Designing a nanobody against a YdcH family protein

The nanobody discussed here covers a mostly helical surface on a YdcH family protein from Thaumasiovibrio. One helical stretch offers acidic side chains and glutamines, another offers basic side chains and histidines, and each exposes leucine. A loop between them completes the site.

Target sequence: MLGEKHDLVTDFPHFSERIAEMRQQNADFKEMSQQYDDLDKQIRVLELNDSPISDMAFNRLKKHRAHLKDRLYHMLTH

Starting nanobody: QVQLVESGGGLVQPGRSLRLSCAASGYTGRILEMAWYRQAPGKQRELVASIMLGGYTEYADSVKGRFTISRDNGKNTVYLQMNSLKPEDTAVYYCNVLAEMYWGQGTQVTVSS

Backbone model:
């Protein structure tokens, strides 16, 4: 079973219209949001594959996803 | 099949620099995370540095300010610039992609006078 999706719209449902606007008008936001969605998909793919990765490596990927999310949130709320 | 080819190791004097390279081939998707680990004799393998596709990096405390990880996404190649090398940096350095899924065979770095 695929893990829960954590893309920007799912994580920030009250900002869905703002996210769509920012992706059209801000190239840096568009690029960063795409990298966030790609990272989320890859984390879910790694969970699905039963491949051995250490808890520390998996937590490192989740930490990077969280840092990117925080930067995107700052851009949404400034 | 994913293949990782490391290069750039060697014997150098303390205070000198080396640049490691690792080219990844055989993976058909985007390589989200690339990393360098090292293993010194009698010690466990440890993360040295990692870099994400978007350029976000992490470093072990022992190498911060001296080592720089970078990547060329067009070539699926990761680099480690190692400046101000110390004897305690002596180790086999391993290239890693996809969060410990694929490993290179390692390249020896020896820092000795």
């Amino acid at each position: 079973m695929l893990g829960e999706k954590h893309d920007l719209v799912t994580d920030f449902p009250h900002f869905s219209e703002r996210i769509a606007e920012m992706r059209q008008q801000n190239a840096d936001f568009k690029e960063m949001s795409q990298q966030y969605d790609d990272l989320d998909k890859q984390i879910r793919v790694l969970e699905l594959n039963d491949s051995p990765i250490s808890d520390m490596a998996f937590n490192r990927l989740k930490k990077h996803r969280a840092h990117l999310k925080d930067r995107l949130y700052h851009m949404l709320t400034h | 099949q994913v293949q990782l080819v490391e290069s750039g190791g060697g014997l150098v004097q303390p205070g000198r620099s080396l640049r490691l390279s690792c080219a990844a081939s055989g993976y058909t998707g985007r390589i989200l995370e690339m990393a360098w680990y090292r293993q010194a004799p009698g010690k466990q393998r440890e993360l040295v540095a990692s870099i994400m596709l978007g350029g976000y990096t992490e470093y072990a405390d022992s190498v911060k300010g001296r080592f720089t990880i970078s990547r060329d996404n067009g070539k699926n190649t990761v680099y480690l610039q190692m400046n101000s090398l110390k004897p305690e940096d002596t180790a086999v350095y391993y290239c890693n992609v996809l969060a410990e899924m694929y490993w290179g065979q390692g390249t020896q770095v020896t820092v000795s006078s």

All structures and binding effects here come from computer modelling, not from measurement. Residues are numbered sequentially along each chain, not by an antibody scheme.

In the starting model, the binder's CDR1 reaches the target's Asp38, Leu39 and Gln42, CDR2 lies against the target's His64, and CDR3 meets the loop. The target's Arg60 is surrounded by binder side chains, including framework residues Tyr37 and Leu47. Each variant is made from, and compared with, the best design so far, called the baseline.

The first variant is R30S/E58F/A99S/M101R. The binder's Arg30 in CDR1 and Glu58 in CDR2 form salt bridges with the target's Asp38 and Lys63 respectively, while Ala99 and Met101 in CDR3 rest against the target's Leu61 and Ser51. The variant is predicted to underperform the baseline. It cannot be placed reliably on the target. Lost charge pairing is a plausible cause, but no single replacement can be blamed.

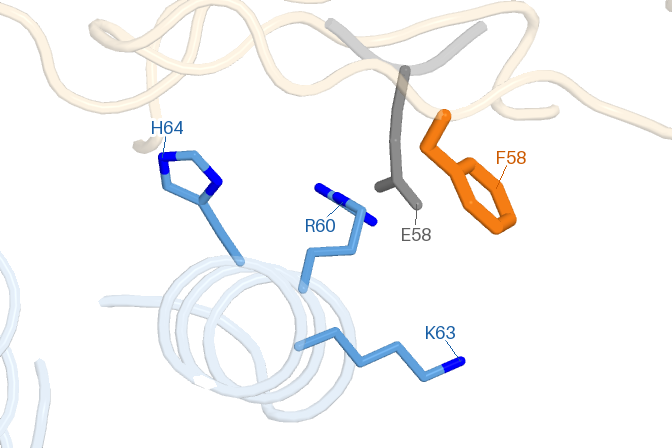
E58F is shown with the old side chain in gray, the new one in orange, and the target's Arg60, Lys63 and His64 in blue. Throughout, dashed lines are the polar contacts of just the one model drawn; some don't hold up in repeat predictions, and the text doesn't count them.

G54S replaces a CDR2 glycine that only grazes the target's Gln35. The nanobody is now expected to bind more readily, and this variant becomes the baseline. Its Ser54 makes a backbone hydrogen bond to the target's Gln35 and also hydrogen-bonds to His64. A small polar residue linking both helical stretches probably outweighs the packing lost elsewhere, as the binder's Glu33 leaves the target's Leu61 and the binder's Met52 leaves both Leu39 and Leu61.

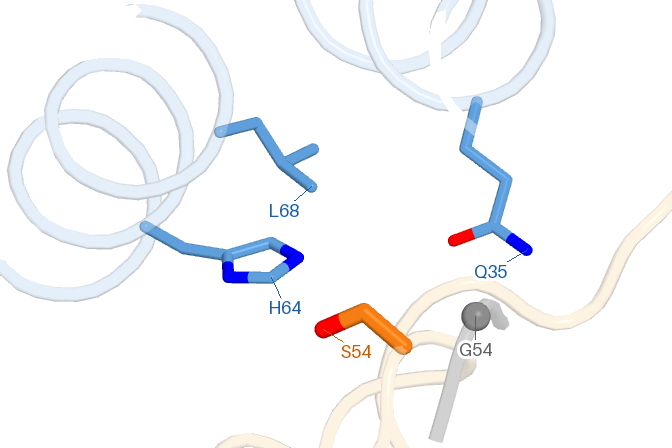
G54S is shown with the target's Gln35, His64 and Leu68.

R30P/M52I/S54N/Y56R alters CDR1 and CDR2. In this baseline the binder's Arg30 pairs with the target's Glu31 and Asp38 and leans on Gln34. The binder's Met52 touches the target's Arg60 and His64, its Ser54 links Gln35 and His64, and its Tyr56 lies against His67. After these replacements the predicted affinity is far lower, and no dependable pose emerges. Proline removes a charge and constrains the backbone, while arginine brings positive charge toward a basic helix, though their effects cannot be separated from the rest.

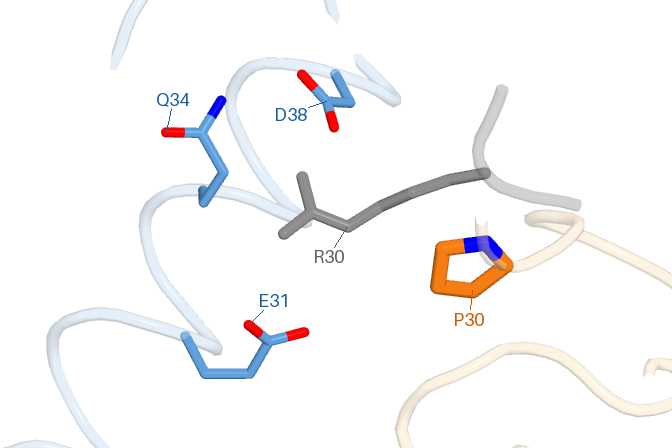
R30P is shown near the target's Glu31, Gln34 and Asp38, with the variant laid onto the earlier design's pose.

L53S shortens a CDR2 leucine that rests against the target's Gln35. In the model, this variant falls short of the baseline. The new serine does hydrogen-bond to Gln35, but such a bond competes with water, and it apparently fails to repay the loss of leucine's broader contact.

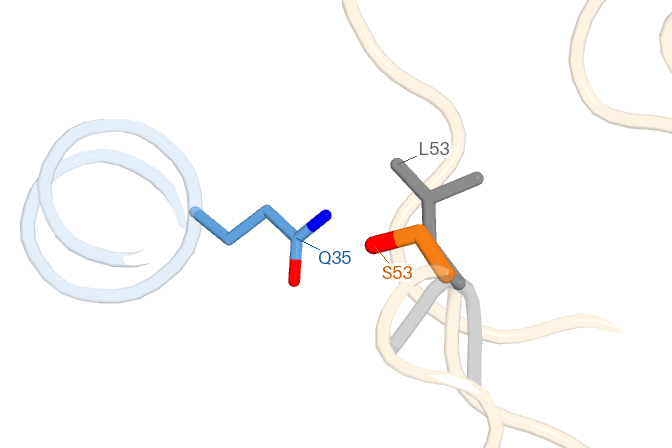
L53S is shown with the target's Gln35.

L98D puts an acid in CDR3, where leucine only brushes the target's Gln42. The nanobody is predicted to bind about as before, so the baseline keeps leucine. Aspartate makes the same marginal contact, and the binder's Met52 regains the target's Leu39. Tolerance of so different a side chain suggests that this position contributes little.

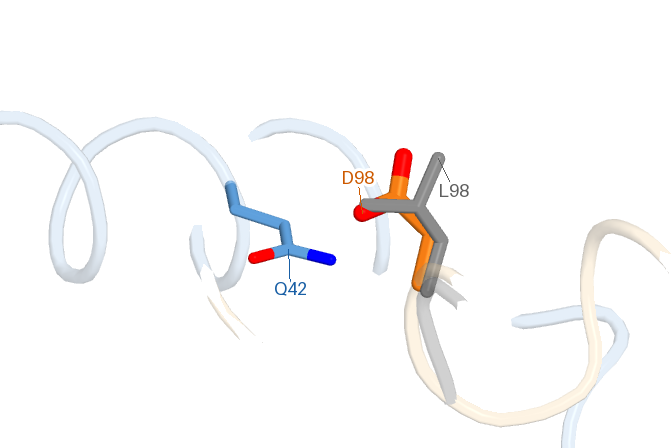
L98D is shown with the target's Gln42.

R30S/E33T/S54I/E100I involves every CDR. The binder's Arg30 pairs with the target's Glu31 and Asp38, its Glu33 pairs with Arg60, and its Ser54 bonds to Gln35 and His64. The binder's Glu100 lies against the target's Ile53 and Ala57 and hydrogen-bonds to the backbone and side chain of the target's own Ser54. The computed affinity is much lower, with no trustworthy placement. Removing so much polar pairing at once probably explains the drop, although each replacement's share is unknown.

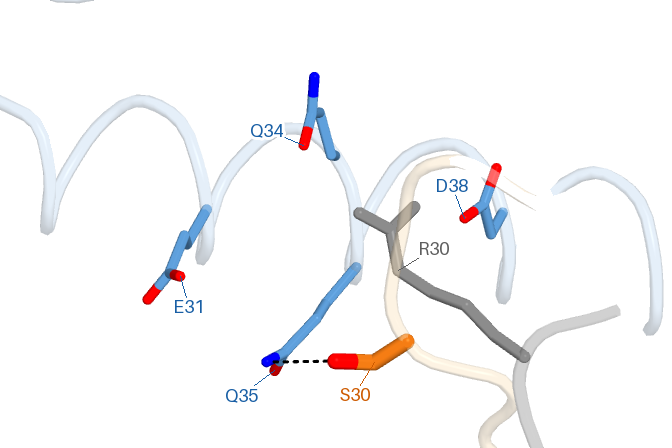
R30S is shown with the target's Glu31, Gln34, Gln35 and Asp38.

M52H replaces the CDR2 methionine lying against the target's Arg60 and His64. The variant is predicted to do worse than the baseline. The new histidine touches and hydrogen-bonds to His64 but no longer lies against Arg60. A likely reading is that this spot prefers nonpolar surface, so a polar ring costs more to strip of water than its bond returns.

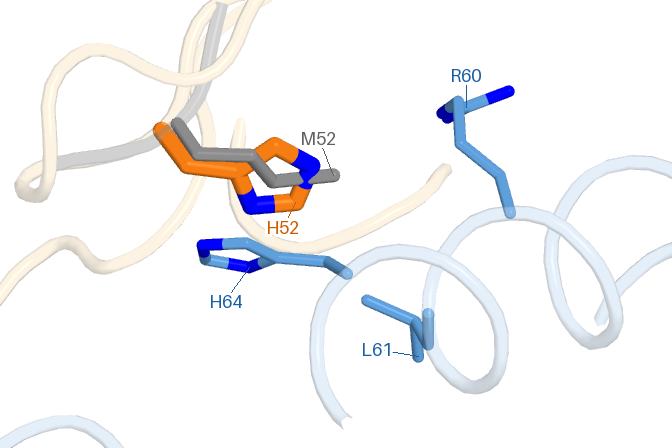
M52H is shown with the target's Arg60, Leu61 and His64.

E100F changes only the CDR3 glutamate that bonds to the target's Ser54 and contacts Ile53 and Ala57. The nanobody is now expected to bind far less readily, and its position on the target becomes uncertain. A phenyl ring cannot reproduce the carboxylate's hydrogen bonds, which suggests that they anchor the binder to the target's loop.

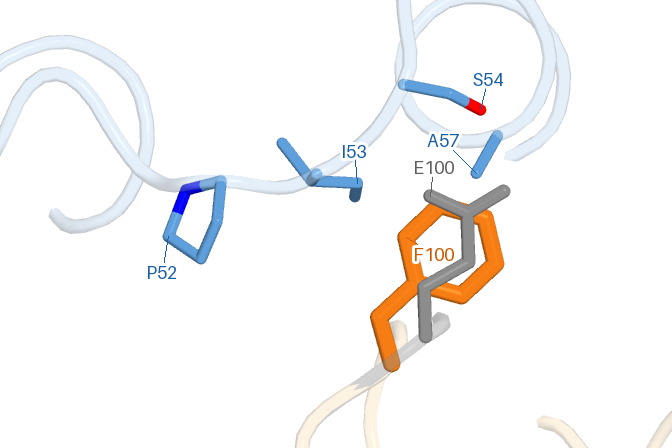
E100F is shown with the target's Pro52, Ile53, Ser54 and Ala57.

S50L/L53I/Y56L/L98V installs aliphatic side chains in CDR2 and CDR3. The binder's Ser50, Leu53 and Tyr56 contact the target's Arg60, Gln35 and His67 respectively, and its Leu98 skims Gln42. With these replacements the modelled affinity is lower. The binder's Leu50 and Ile53 keep the same partners and its Val98 settles against Gln42, but its Leu56 scarcely reaches the target's His64 and His67. The hydrogen bond to His64 passes from the binder's Ser54 to its Glu58, and its Met101 picks up the target's Leu46. Poorer coverage of the histidines may outweigh the gains, but the variant does not isolate a cause.

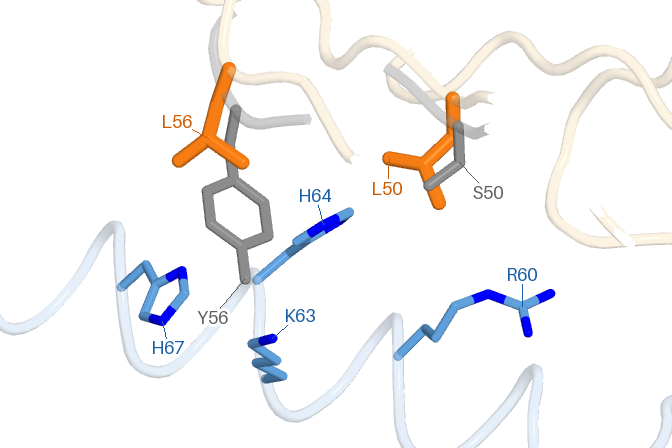
Y56L and S50L are shown with the target's Arg60, Lys63, His64 and His67.

L98I exchanges the CDR3 leucine at the fringe of the target's Gln42 for its isomer. The variant roughly matches the baseline in the prediction and is not carried forward. Isoleucine hardly reaches Gln42 either, consistent with a peripheral position.

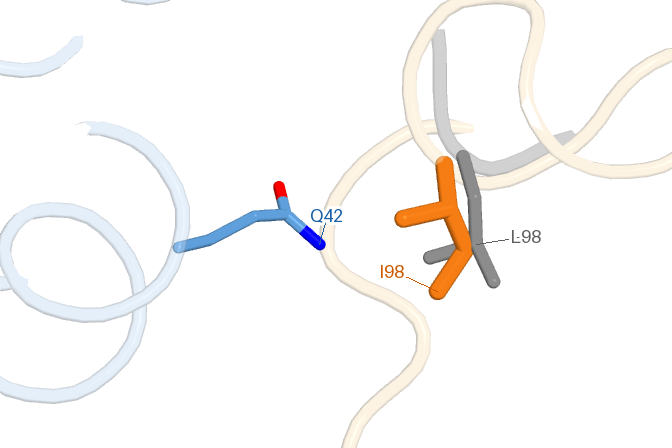
L98I is shown with the target's Gln42.

M52F puts an aromatic ring in place of the CDR2 methionine that contacts the target's Arg60 and His64. The nanobody is predicted to bind more readily, and this variant, which retains G54S, becomes the baseline. Phenylalanine keeps those partners and adds the target's Leu61, although the binder's Tyr56 slips off His67. A rigid, nonpolar ring probably fills this patch better than flexible methionine or polar histidine.

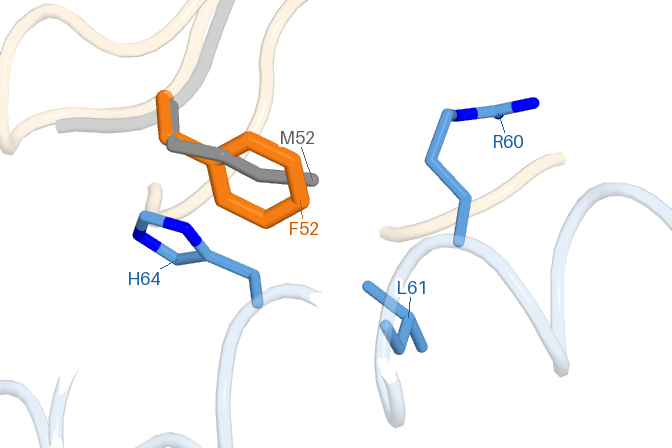
M52F is shown with the target's Arg60, Leu61 and His64.

Next comes T28S/E33D/S50E/L98V. The binder's Thr28 in CDR1 has no persistent partner, and its Leu98 only grazes the target's Gln42. Its Glu33 forms a salt bridge with the target's Arg60, which its Ser50 touches and hydrogen-bonds to. The predicted affinity is higher, and the whole set enters the baseline. The binder's Glu50 now makes the salt bridge to Arg60, while the shorter Asp33 hydrogen-bonds to Gln42. Its Ser28 and Val98 remain peripheral, its Leu32 loses the target's Gln35, and its Phe52 loses Arg60. The gain plausibly comes from keeping the arginine paired while engaging Gln42, but none of these replacements is tested alone.

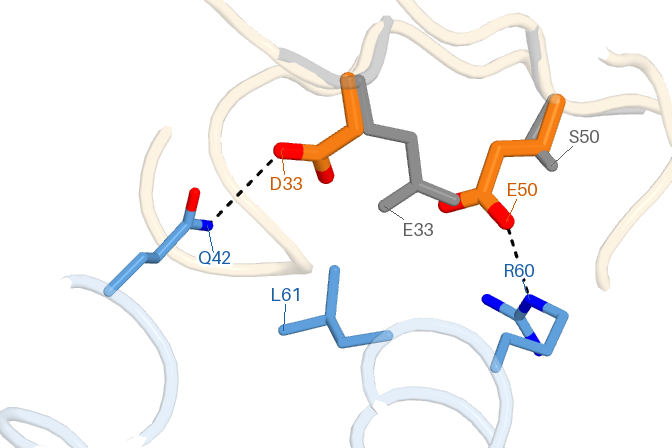
E33D and S50E are shown with the target's Gln42, Arg60 and Leu61.

R30H/L32W/L53T/A99V again changes the binder's Arg30, partner of the target's Glu31 and Asp38. It also changes the binder's Leu32, which sits on Asp38 and Leu39, its Leu53 on Gln35, and its Ala99 on Leu61. This nanobody is expected to bind much less readily, and the model settles on no convincing arrangement. Histidine is shorter than arginine and mostly neutral, and tryptophan and valine add bulk, so lost charge and crowding may both contribute.

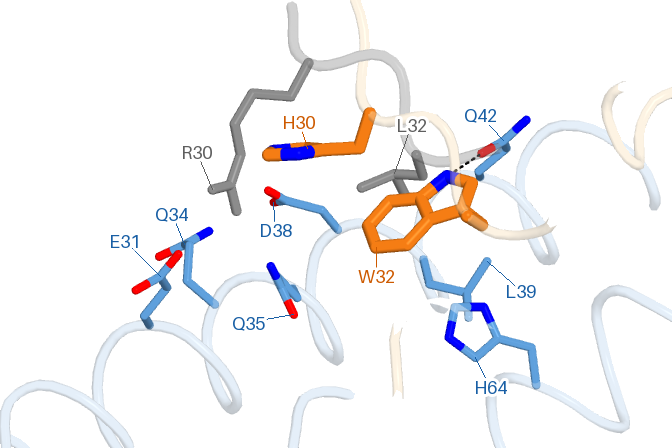
L32W and R30H are shown with the target's Glu31, Gln34, Gln35, Asp38, Leu39, Gln42 and His64.

F52W enlarges the CDR2 ring that lies against the target's Leu61 and His64. The variant is computed to underperform the baseline. Tryptophan keeps these contacts and reaches the target's Leu39, but the binder's Asp33 loses its hydrogen bond to Gln42. The larger ring may disturb its neighbours, suggesting that size matters here as well as polarity.

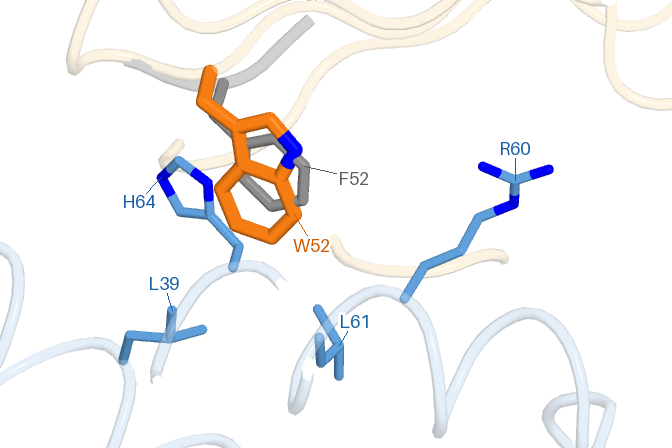
F52W is shown with the target's Leu39, Arg60, Leu61 and His64.

R30D reverses the charge of the CDR1 arginine that forms salt bridges with the target's Glu31 and Asp38. In the prediction, the nanobody now binds less readily. The bridges are gone and the new aspartate sits close to Asp38, so attraction has probably given way to repulsion.

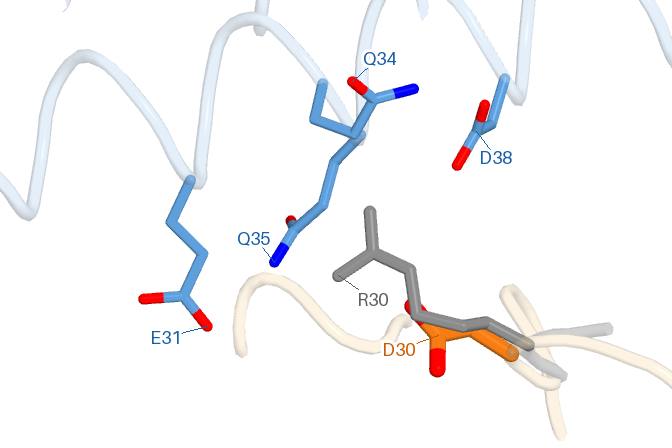
R30D is shown with the target's Glu31, Gln34, Gln35 and Asp38.

L32F replaces the CDR1 leucine nestled against the target's Asp38 and Leu39. The modelled affinity is far lower. Phenylalanine keeps those partners and adds Gln35, and the binder's Asp33, Glu50 and Ala99 gain packing against the target's Leu61, Arg60 and Ile53 respectively. Asp33, however, loses its hydrogen bond to the target's Gln42. The ring may force a poorer seating, but the contacts alone do not explain so large a fall.

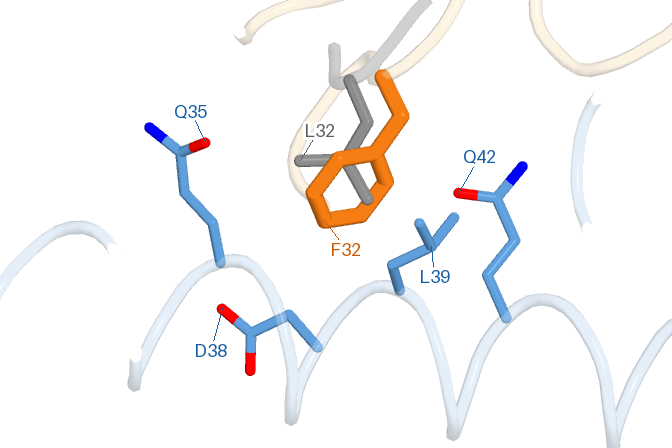
L32F is shown with the target's Gln35, Asp38, Leu39 and Gln42.

E100T puts a short polar residue in place of the CDR3 glutamate that bonds to the target's Ser54 and rests on Ile53 and Ala57. The variant is predicted to fall far below the baseline, and its pose is unreliable. Threonine can form hydrogen bonds, so this result, taken with E100F, suggests that the loop calls for glutamate's reach, its charge, or both.

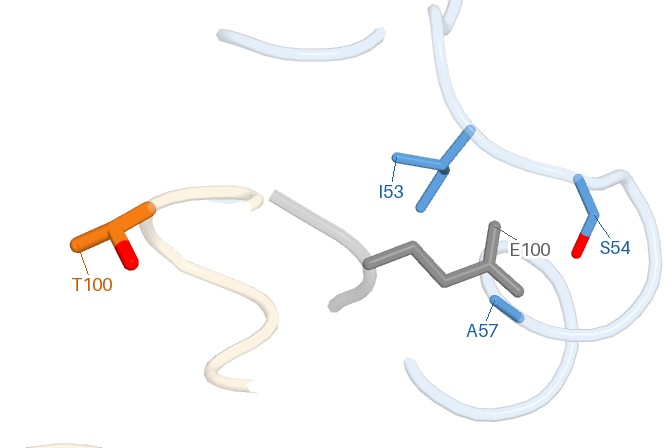
E100T is shown near the target's Ile53, Ser54 and Ala57, with the variant laid onto the earlier design's pose.

The best design overall carries T28S/E33D/S50E/M52F/G54S/L98V. It is predicted to bind far better than the starting nanobody, and its interface is modelled with confidence.

Final nanobody: QVQLVESGGGLVQPGRSLRLSCAASGYSGRILDMAWYRQAPGKQRELVAEIFLSGYTEYADSVKGRFTISRDNGKNTVYLQMNSLKPEDTAVYYCNVVAEMYWGQGTQVTVSS

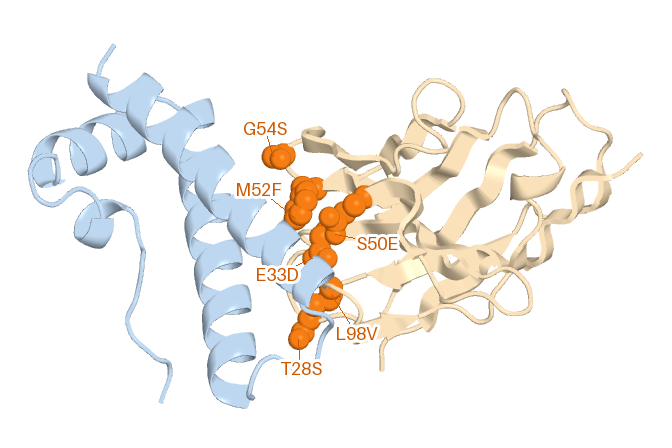
The whole final complex is shown with the target in pale blue, the binder in pale orange, and the side chains that differ from the start as orange spheres.

For this target, the predictions favor a binder with matched charges around a closely fitted nonpolar centre. The binder's Glu100 holds the loop at the target's Ser54, and its Arg30 meets the target's acidic Glu31 and Asp38. On the basic helix, the target's Arg60 and Lys63 pair with the binder's Glu50 and Glu58, with framework Tyr37 and Leu47 supporting the arginine, while the binder's Asp33 bonds to the target's Gln42. The evidence for the acids at binder positions 33, 50 and 58 comes only from combined replacements.

Among the binder's uncharged positions, the predictions favor leucine at 32 and 53, phenylalanine at 52 against the target's Leu61 and His64, and serine at 54 between Gln35 and His64. Tyrosine at 56 covers the target's histidines, and position 98 appears permissive. They disfavor losing the glutamate at 100, placing an acid at 30, enlarging 32 to an aromatic ring or 52 to tryptophan, and trading nonpolar packing at 52 or 53 for a hydrogen bond.